A binder for this site on an SMI1/KNR4 family (SUKH-1) protein from Streptosporangiales faces a mixed chemical problem. Aromatic rings and prolines offer nonpolar surface to cover, but among them lie charged side chains and backbone groups that are costly to strip of water without supplying a partner.

The target sequence is: MNITEINGLPLPRELLDLLDSGRWRVPDDRARLAEVFGDRPVQPVFYQVDLMLSENAAWAGETSPYYLGEPDPIRPPGDIDPRRSLLIGDLGPDLPFALDYRGPGEPGVCYLASWGDRWVTVAESVADLAVRCGL

The starting design is a 92-residue minibinder: MSEEARKVLEYVEELKKKGVKLVVSRETYVKAIYRNHFSMRRYVEADLEEFFPKEEYTLDDMAEAFIAFGEKYEPENLAKKLRYVIESLLAQ

Folding the sequences together gives this model.
Amino acid sequence: MNITEINGLPLPRELLDLLDSGRWRVPDDRARLAEVFGDRPVQPVFYQVDLMLSENAAWAGETSPYYLGEPDPIRPPGDIDPRRSLLIGDLGPDLPFALDYRGPGEPGVCYLASWGDRWVTVAESVADLAVRCGL
Amino acid sequence: MSEEARKVLEYVEELKKKGVKLVVSRETYVKAIYRNHFSMRRYVEADLEEFFPKEEYTLDDMAEAFIAFGEKYEPENLAKKLRYVIESLLAQ
Repeated sequence: MNITEINGLPLPRELLDLLDSGRWRVPDDRARLAEVFGDRPVQPVFYQVDLMLSENAAWAGETSPYYLGEPDPIRPPGDIDPRRSLLIGDLGPDLPFALDYRGPGEPGVCYLASWGDRWVTVAESVADLAVRCGL
Repeated sequence: MSEEARKVLEYVEELKKKGVKLVVSRETYVKAIYRNHFSMRRYVEADLEEFFPKEEYTLDDMAEAFIAFGEKYEPENLAKKLRYVIESLLAQ
């Protein structure tokens, strides 16, 4: 599968490399994963391309207020913008993490923390996330 | 009983004390779950008959089903999730 973008947003090269090499998967070290995200993973999944496509099909157009985090008038719409982000995994169920394309350079990784109230930054890029998780 | 299950039951009891009455079909209840919590969809679909076997759901039935689902899948914020579902059903 040679998908290079979803919802008009380009997938980072490091993510494509991890997908192609089979390294984009939940690391065995769950304690390390929990440290990176600040939450205990219950049913974590790092989305392969097919699931990434299906989860993001609803994301931009059908996002419930439940997933929007805090509003921010300086950086609207707030913690996340469904039209400028891509879901790439879930610590699950229903604790997604996503790429945020609103900044300069490579998209950072943000995560809907366990309260469901806030998205927080957990890595500067997919490459940074990969190093932190030991992928 | 988990703390989240207790919060679910407390929420439903408060609604009943306020005189809220709600009876919906399984299809209506499950669609409300999908609409409000789309990334739970794949888990609900996988075990639909196990956790949502009834044809109709009262507030008590909704709470019971959601708690049983939560025991298997351990979603965070179970009570908050149910509140979003029920509020969306009541807003119709």

All structures and binding outcomes here are computed, and none has been checked by experiment.

Initially, binder residues 36 to 43, mostly in helix 3, lie across the target's Tyr67, Pro93 and Asp94. The binder's loop at 74 to 77 reaches the target's Arg40 and Ser114, while helix 5 covers target Tyr66. Each variant is compared with the current lead, and its substitutions are carried forward only if it does better.

The first variant, K80Y, replaces a binder lysine that rests on target Tyr66 and forms a salt bridge with Asp117. Predicted affinity is lower. The binder can no longer be placed reliably, so the tyrosine's contacts are unknown, but loss of the charge pair is a plausible cause.

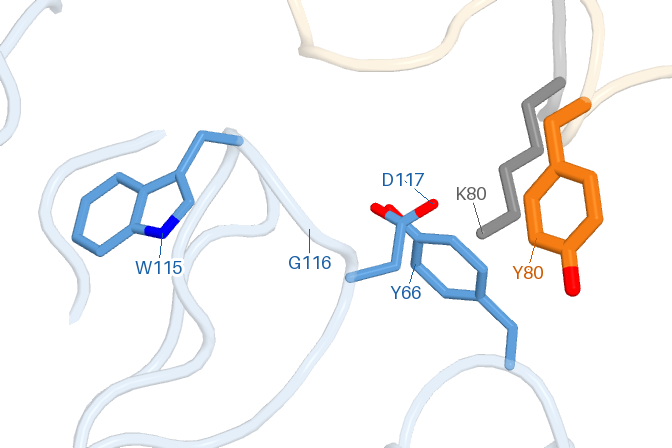
K80Y is shown with the old side chain gray, the new one orange, and target Tyr66, Trp115, Gly116 and Asp117 blue. Only one of the repeated predictions is pictured each time, with dashes for its possible hydrogen bonds; the text goes by what most predictions agree on, which may be fewer bonds.

F38G removes a binder ring that lies against the target's Trp59, Tyr67 and Leu87. The modelled interface is about as good as before. Glycine retains the backbone hydrogen bond to target Tyr67, suggesting that the ring contributes less than its contacts imply.

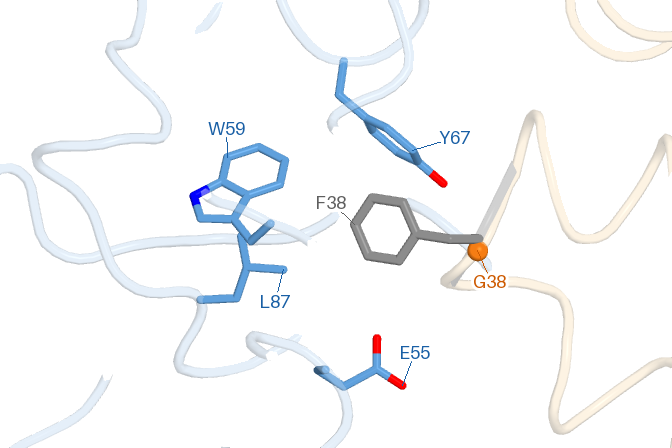
F38G is shown beside target Trp59, Tyr67 and Leu87.

D47N neutralizes an aspartate in binder helix 3 that has no lasting contact with the target. The substitution is predicted to boost binding, and this variant becomes the current lead. Asn47 makes no lasting contact either, but binder Ser39 gains a backbone hydrogen bond with target Asp94, and binder Tyr43 bonds to target Asp90, while some packing is lost elsewhere. Removing a negative charge may ease the approach to an acidic surface.

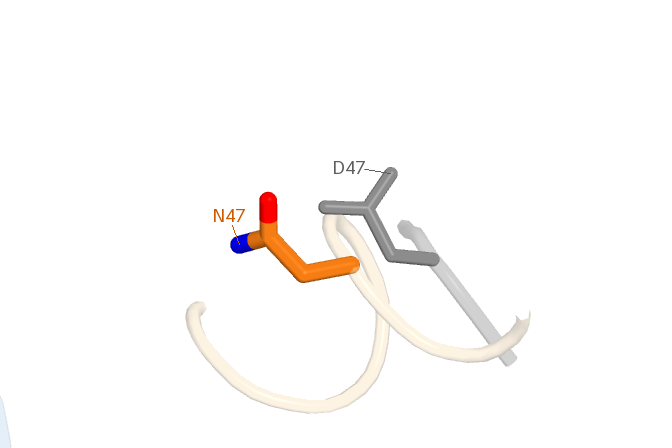
D47N is shown with no target residue close enough to draw.

The next variant combines Y43L and E74Y. Binder Tyr43 covers target Gly92 and Pro93 and hydrogen-bonds to Asp90 and the Gln43 backbone, while binder Glu74 pairs with target Arg40. The modelled interface deteriorates sharply. Both new side chains touch target Pro93, but those polar links are gone. Either loss could be responsible.

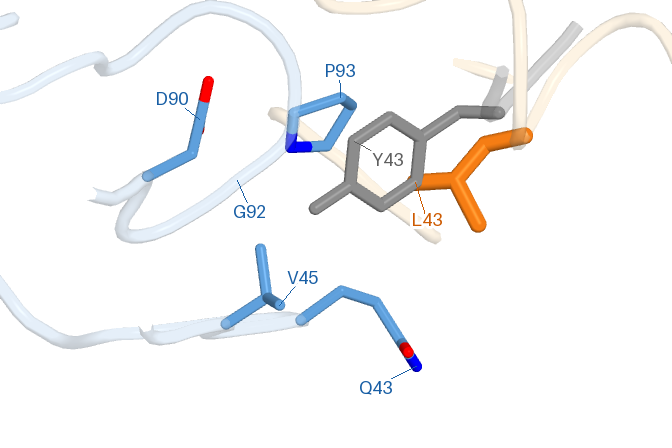
Y43L is shown among target Gln43, Asp90, Gly92 and Pro93.

M40G and Y84E alter a binder methionine lying on target Pro93 and Asp94 and a tyrosine lying on target Pro65 and Tyr66. Predicted affinity is far lower, and no dependable arrangement of the complex emerges. Stripping nonpolar cover from both patches probably hurts, and glycine may also loosen helix 3.

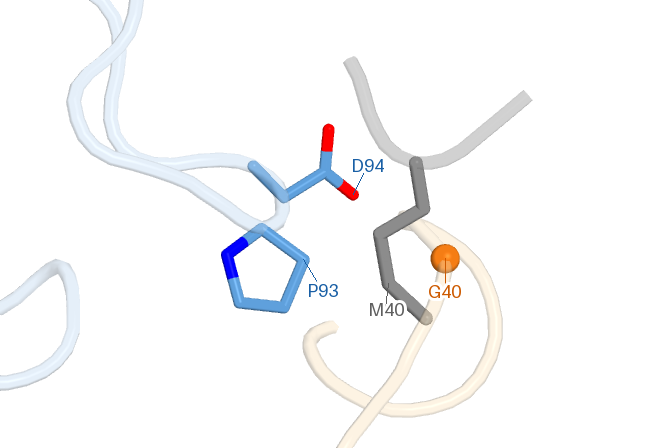
M40G is shown next to target Pro93 and Asp94.

F69Y comes with E76M, changing binder residues that touch target Pro93 and the Ser114–Trp115 pair, respectively. Together they are predicted to diminish binding. Tyr69 only grazes the proline, Met76 keeps just the serine, and binder His37 and Ser39 lose hydrogen bonds to target Asp94. Poorer fit at either position could explain the decline.

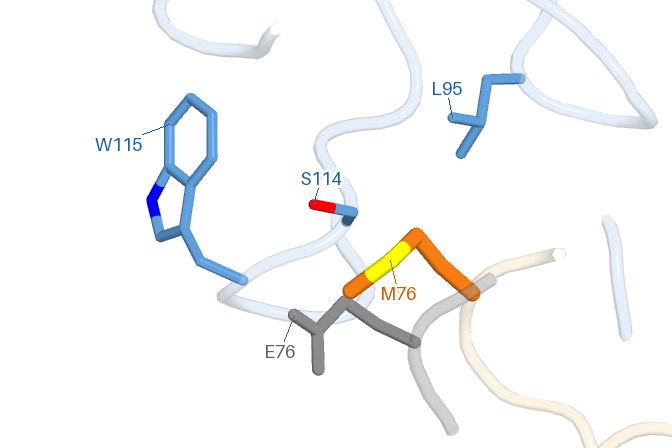
E76M is shown near target Leu95, Ser114 and Trp115.

In the variant with R35K and P75L, the original binder arginine only brushes target Ser64, and the proline has no persistent partner. The modelled interface improves, so both substitutions join the current lead. Lys35 remains peripheral, whereas Leu75 now reaches target Pro93. That nonpolar contact is an attractive explanation, although the substitutions are not tested separately.

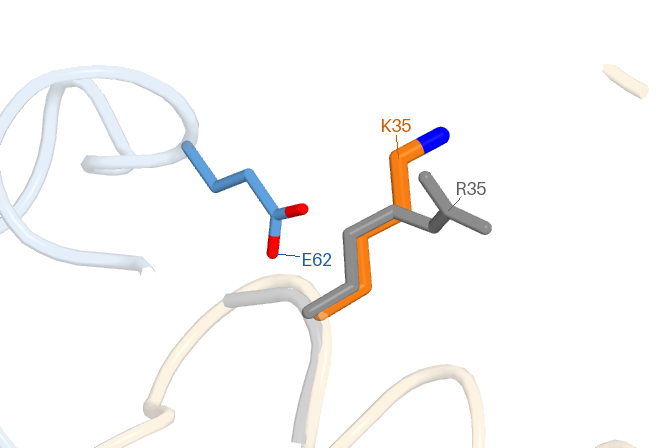
R35K is shown with target Glu62.

A46E adds a charge where the binder's alanine makes no sustained contact. Predicted affinity is essentially unchanged. The glutamate also finds no partner, so negative charge is apparently tolerated at some positions in helix 3.

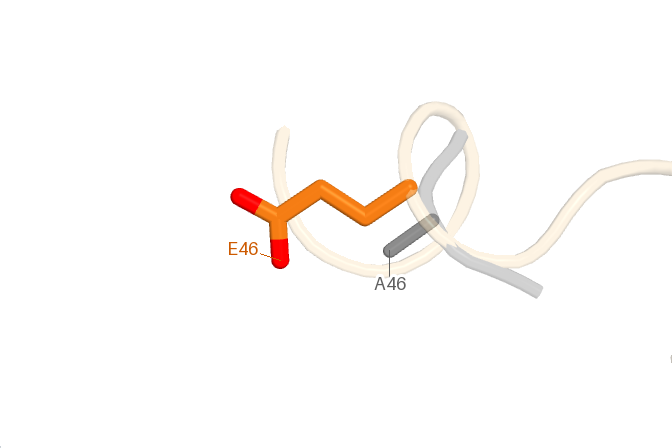
A46E is shown without target residues, none being near enough.

F38Y and E74G change the binder ring beside target Tyr67 and Leu87 and the glutamate paired with target Arg40. The modelled interface holds level, and neither is kept. Tyr38 hydrogen-bonds to the backbone of target Glu55 and Trp59, while Gly74 gives up the salt bridge. Gain and loss may cancel, or both may be minor.

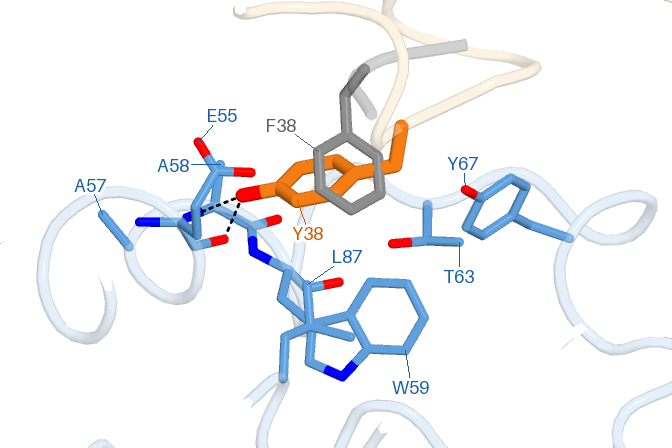
F38Y is shown amid target Glu55, Trp59, Tyr67 and Leu87.

V30I enlarges a valine in binder helix 2 that does not engage the target. There is no appreciable change in predicted affinity. Isoleucine likewise stays out of the interface, which probably explains the indifference.

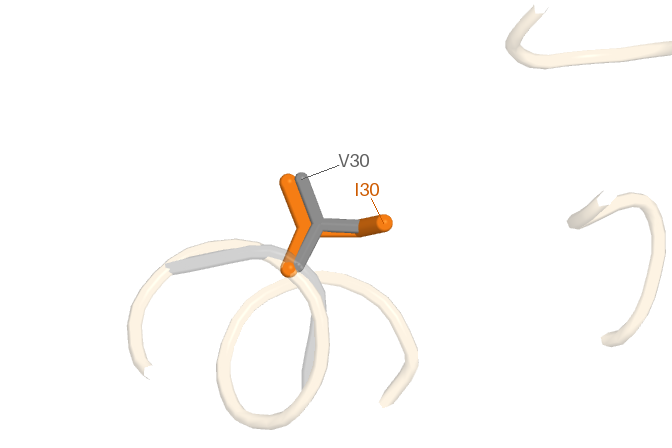
V30I is shown with no target residue in drawing range.

N36L is paired with Y43F. Binder Asn36 skims target Ser64, Tyr66 and Tyr67, and binder Tyr43 still bonds to target Gln43 and Asp90. The pair is predicted to diminish binding greatly. Leu36 remains marginal, while Phe43 touches target Gln43 and Pro93 but loses the hydrogen bonds and the Gly92 contact. The missing hydroxyl is the likelier cause, though N36L may contribute.

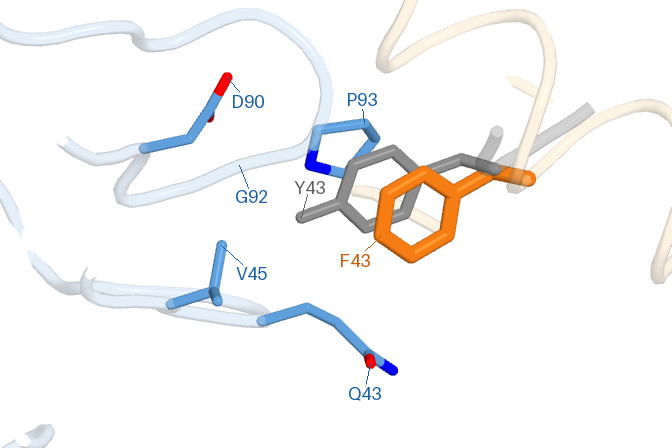
Y43F is shown facing target Gln43, Asp90, Gly92 and Pro93.

Y43W and E76K replace that same binder tyrosine and a glutamate now only glancing off target Ser114 and Trp115. Predicted affinity is higher, making this the current lead. Trp43 covers target Gly92 and Pro93 and hydrogen-bonds to Gln43, and binder Lys76 settles against target Ser114 and Trp115. Indole, like phenol, combines a flat face with a hydrogen-bond donor, and the charge reversal may suit nearby target Asp117. Either could supply the gain.

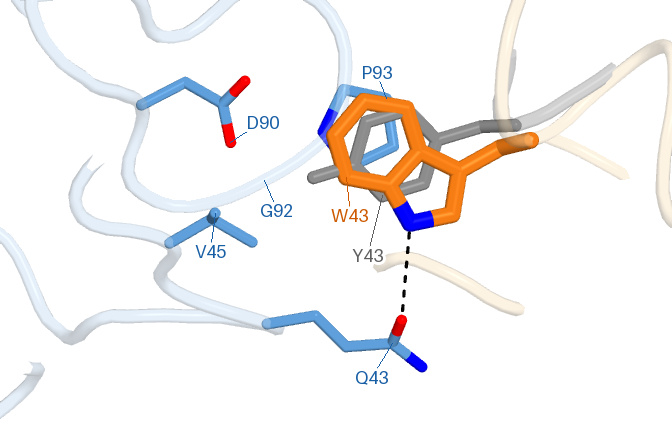
Y43W is shown against target Gln43, Asp90, Gly92 and Pro93.

S39W and Y84L come next. Binder Ser39 makes backbone hydrogen bonds with target Tyr67 and Asp94, and binder Tyr84 covers target Pro65 and Tyr66. The modelled interface deteriorates. Trp39 reaches target Trp59, Tyr67, Leu87 and Pro96 but forfeits those bonds, and Leu84 loses target Pro65. The added bulk may displace the binder's backbone, since neighbouring His37 also changes partners.

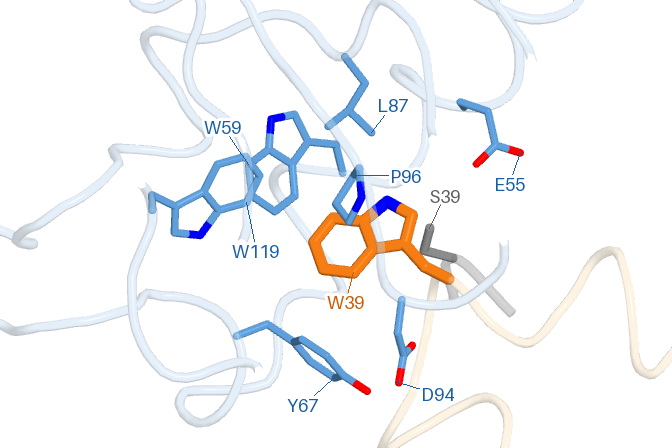
S39W is shown among target Trp59, Tyr67, Leu87, Asp94 and Pro96.

M40L and K80R exchange the binder methionine on target Pro93 and Asp94 and the lysine on target Tyr66 and Asp117. The result is lower predicted affinity. Both replacements keep those partners, so their own contacts do not explain it, although binder Ser39 loses its backbone pairing with target Asp94.

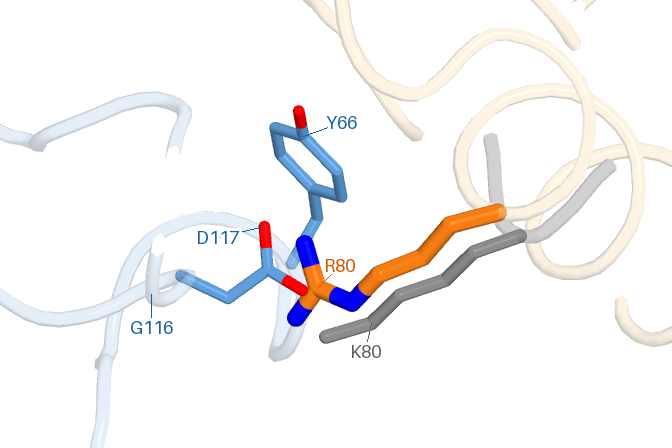
K80R is shown beside target Tyr66, Gly116 and Asp117.

W43L alone replaces the binder indole that covers target Gly92 and Pro93 and bonds to Gln43. Predicted affinity is much lower. Leucine touches target Gln43 and Pro93 but neither makes the hydrogen bond nor reaches Gly92. This isolates position 43 and, with the phenylalanine result, suggests a need for a ring bearing a donor.

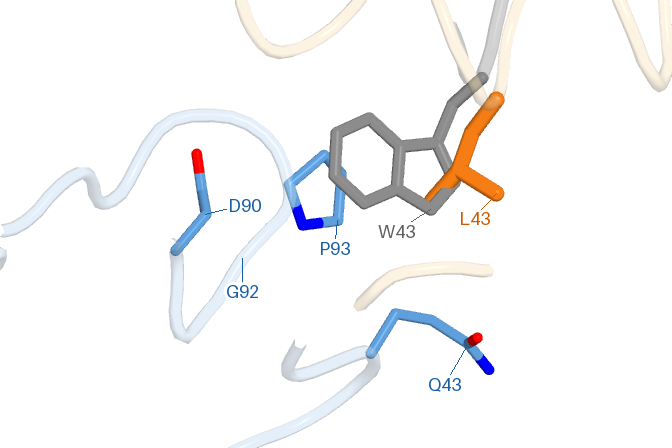
W43L is shown with target Gln43, Asp90, Gly92 and Pro93.

M40Y puts a ring where binder Met40 meets target Pro93 and Asp94. The modelled interface deteriorates severely. Tyrosine keeps both contacts and even hydrogen-bonds to the aspartate, but binder Ser39 loses its backbone pairing there, and binder Arg41 loses its salt bridge to target Glu55. The rigid ring may shift helix 3.

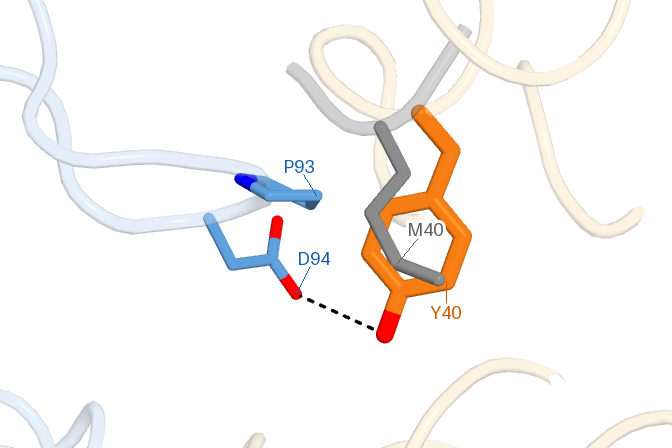
M40Y is shown alongside target Pro93 and Asp94.

F69Y returns with K81R. Binder Phe69 rests on target Pro93, while binder Lys81 hydrogen-bonds to target Tyr66 and pairs with Asp94. This combination is predicted to diminish binding substantially. Arg81 keeps the lysine's interactions and adds a bond to the aspartate's backbone, while Tyr69 again nearly loses the proline. The added hydroxyl may fit poorly, but the contacts hardly account for so large a drop.

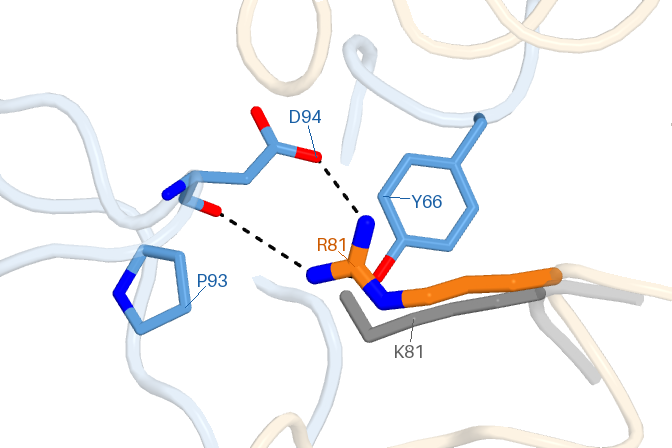
K81R is shown near target Tyr66, Pro93 and Asp94.

M40Q and R42H replace the binder methionine on target Pro93 and Asp94 and an arginine that touches target Leu51 and forms salt bridges with Glu55 and Asp90. Predicted affinity falls far below that of the current lead. Gln40 leaves target Pro93 for Asp90 and Pro96, and His42 offers hydrogen bonds in place of salt bridges. Reduced nonpolar cover and lost positive charge are both plausible causes.

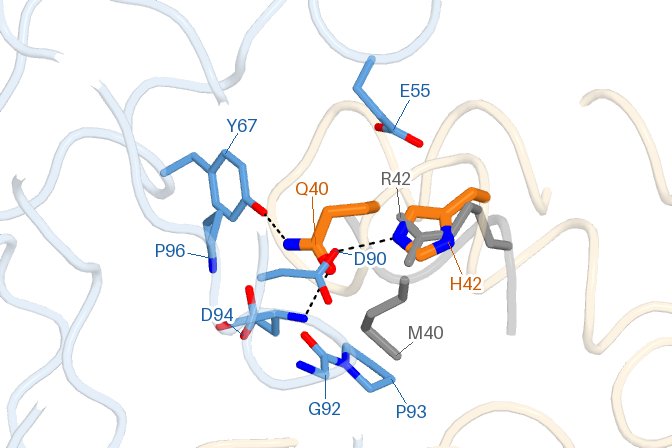
M40Q and R42H are shown with target Glu55, Asp90, Pro93, Asp94 and Pro96.

The best design overall carries R35K, Y43W, D47N, P75L and E76K. Its interface is modelled with confidence, and its predicted affinity is far higher than that of the starting design.

Its sequence is: MSEEARKVLEYVEELKKKGVKLVVSRETYVKAIYKNHFSMRRWVEANLEEFFPKEEYTLDDMAEAFIAFGEKYELKNLAKKLRYVIESLLAQ

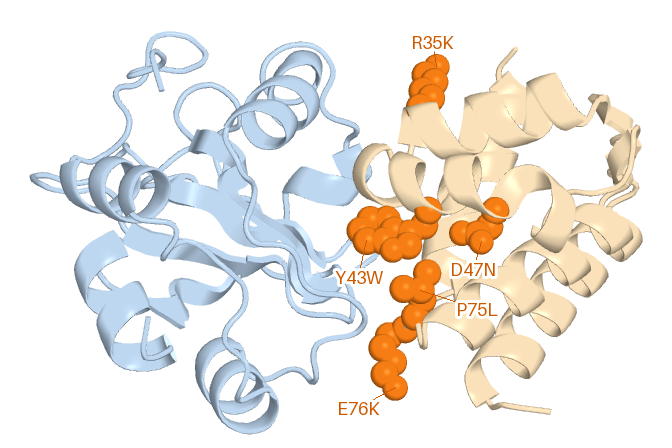
The final complex is shown with the target pale blue, the binder pale orange and the substituted side chains as orange spheres.

The predictions favor a binder that surrounds target Pro93 with nonpolar surface while satisfying the polar groups beside it. Binder position 43 does best with an aromatic hydrogen-bond donor, tryptophan or tyrosine, and position 40 with flexible methionine. Binder Phe69, Tyr73 and Leu75 complete this cover, and a small serine at 39 appears to let the backbones pair at target Asp94.

Around that centre, the favored design meets target Glu55, Asp90, Asp94 and Asp117 with binder Arg41, Arg42, Lys80 and Lys81, and covers target Pro65 and Tyr66 with binder Tyr84, though most of these are not tested singly. The binder also fares better with neutral asparagine than aspartate at 47, while positions 30, 38 and 46 tolerate the changes tried. The models argue against leucine at 43 and tyrosine at 40 or 80 and, less certainly, against phenylalanine at 43, bulk at 39, a hydroxyl at 69 and arginine at 80 or 81.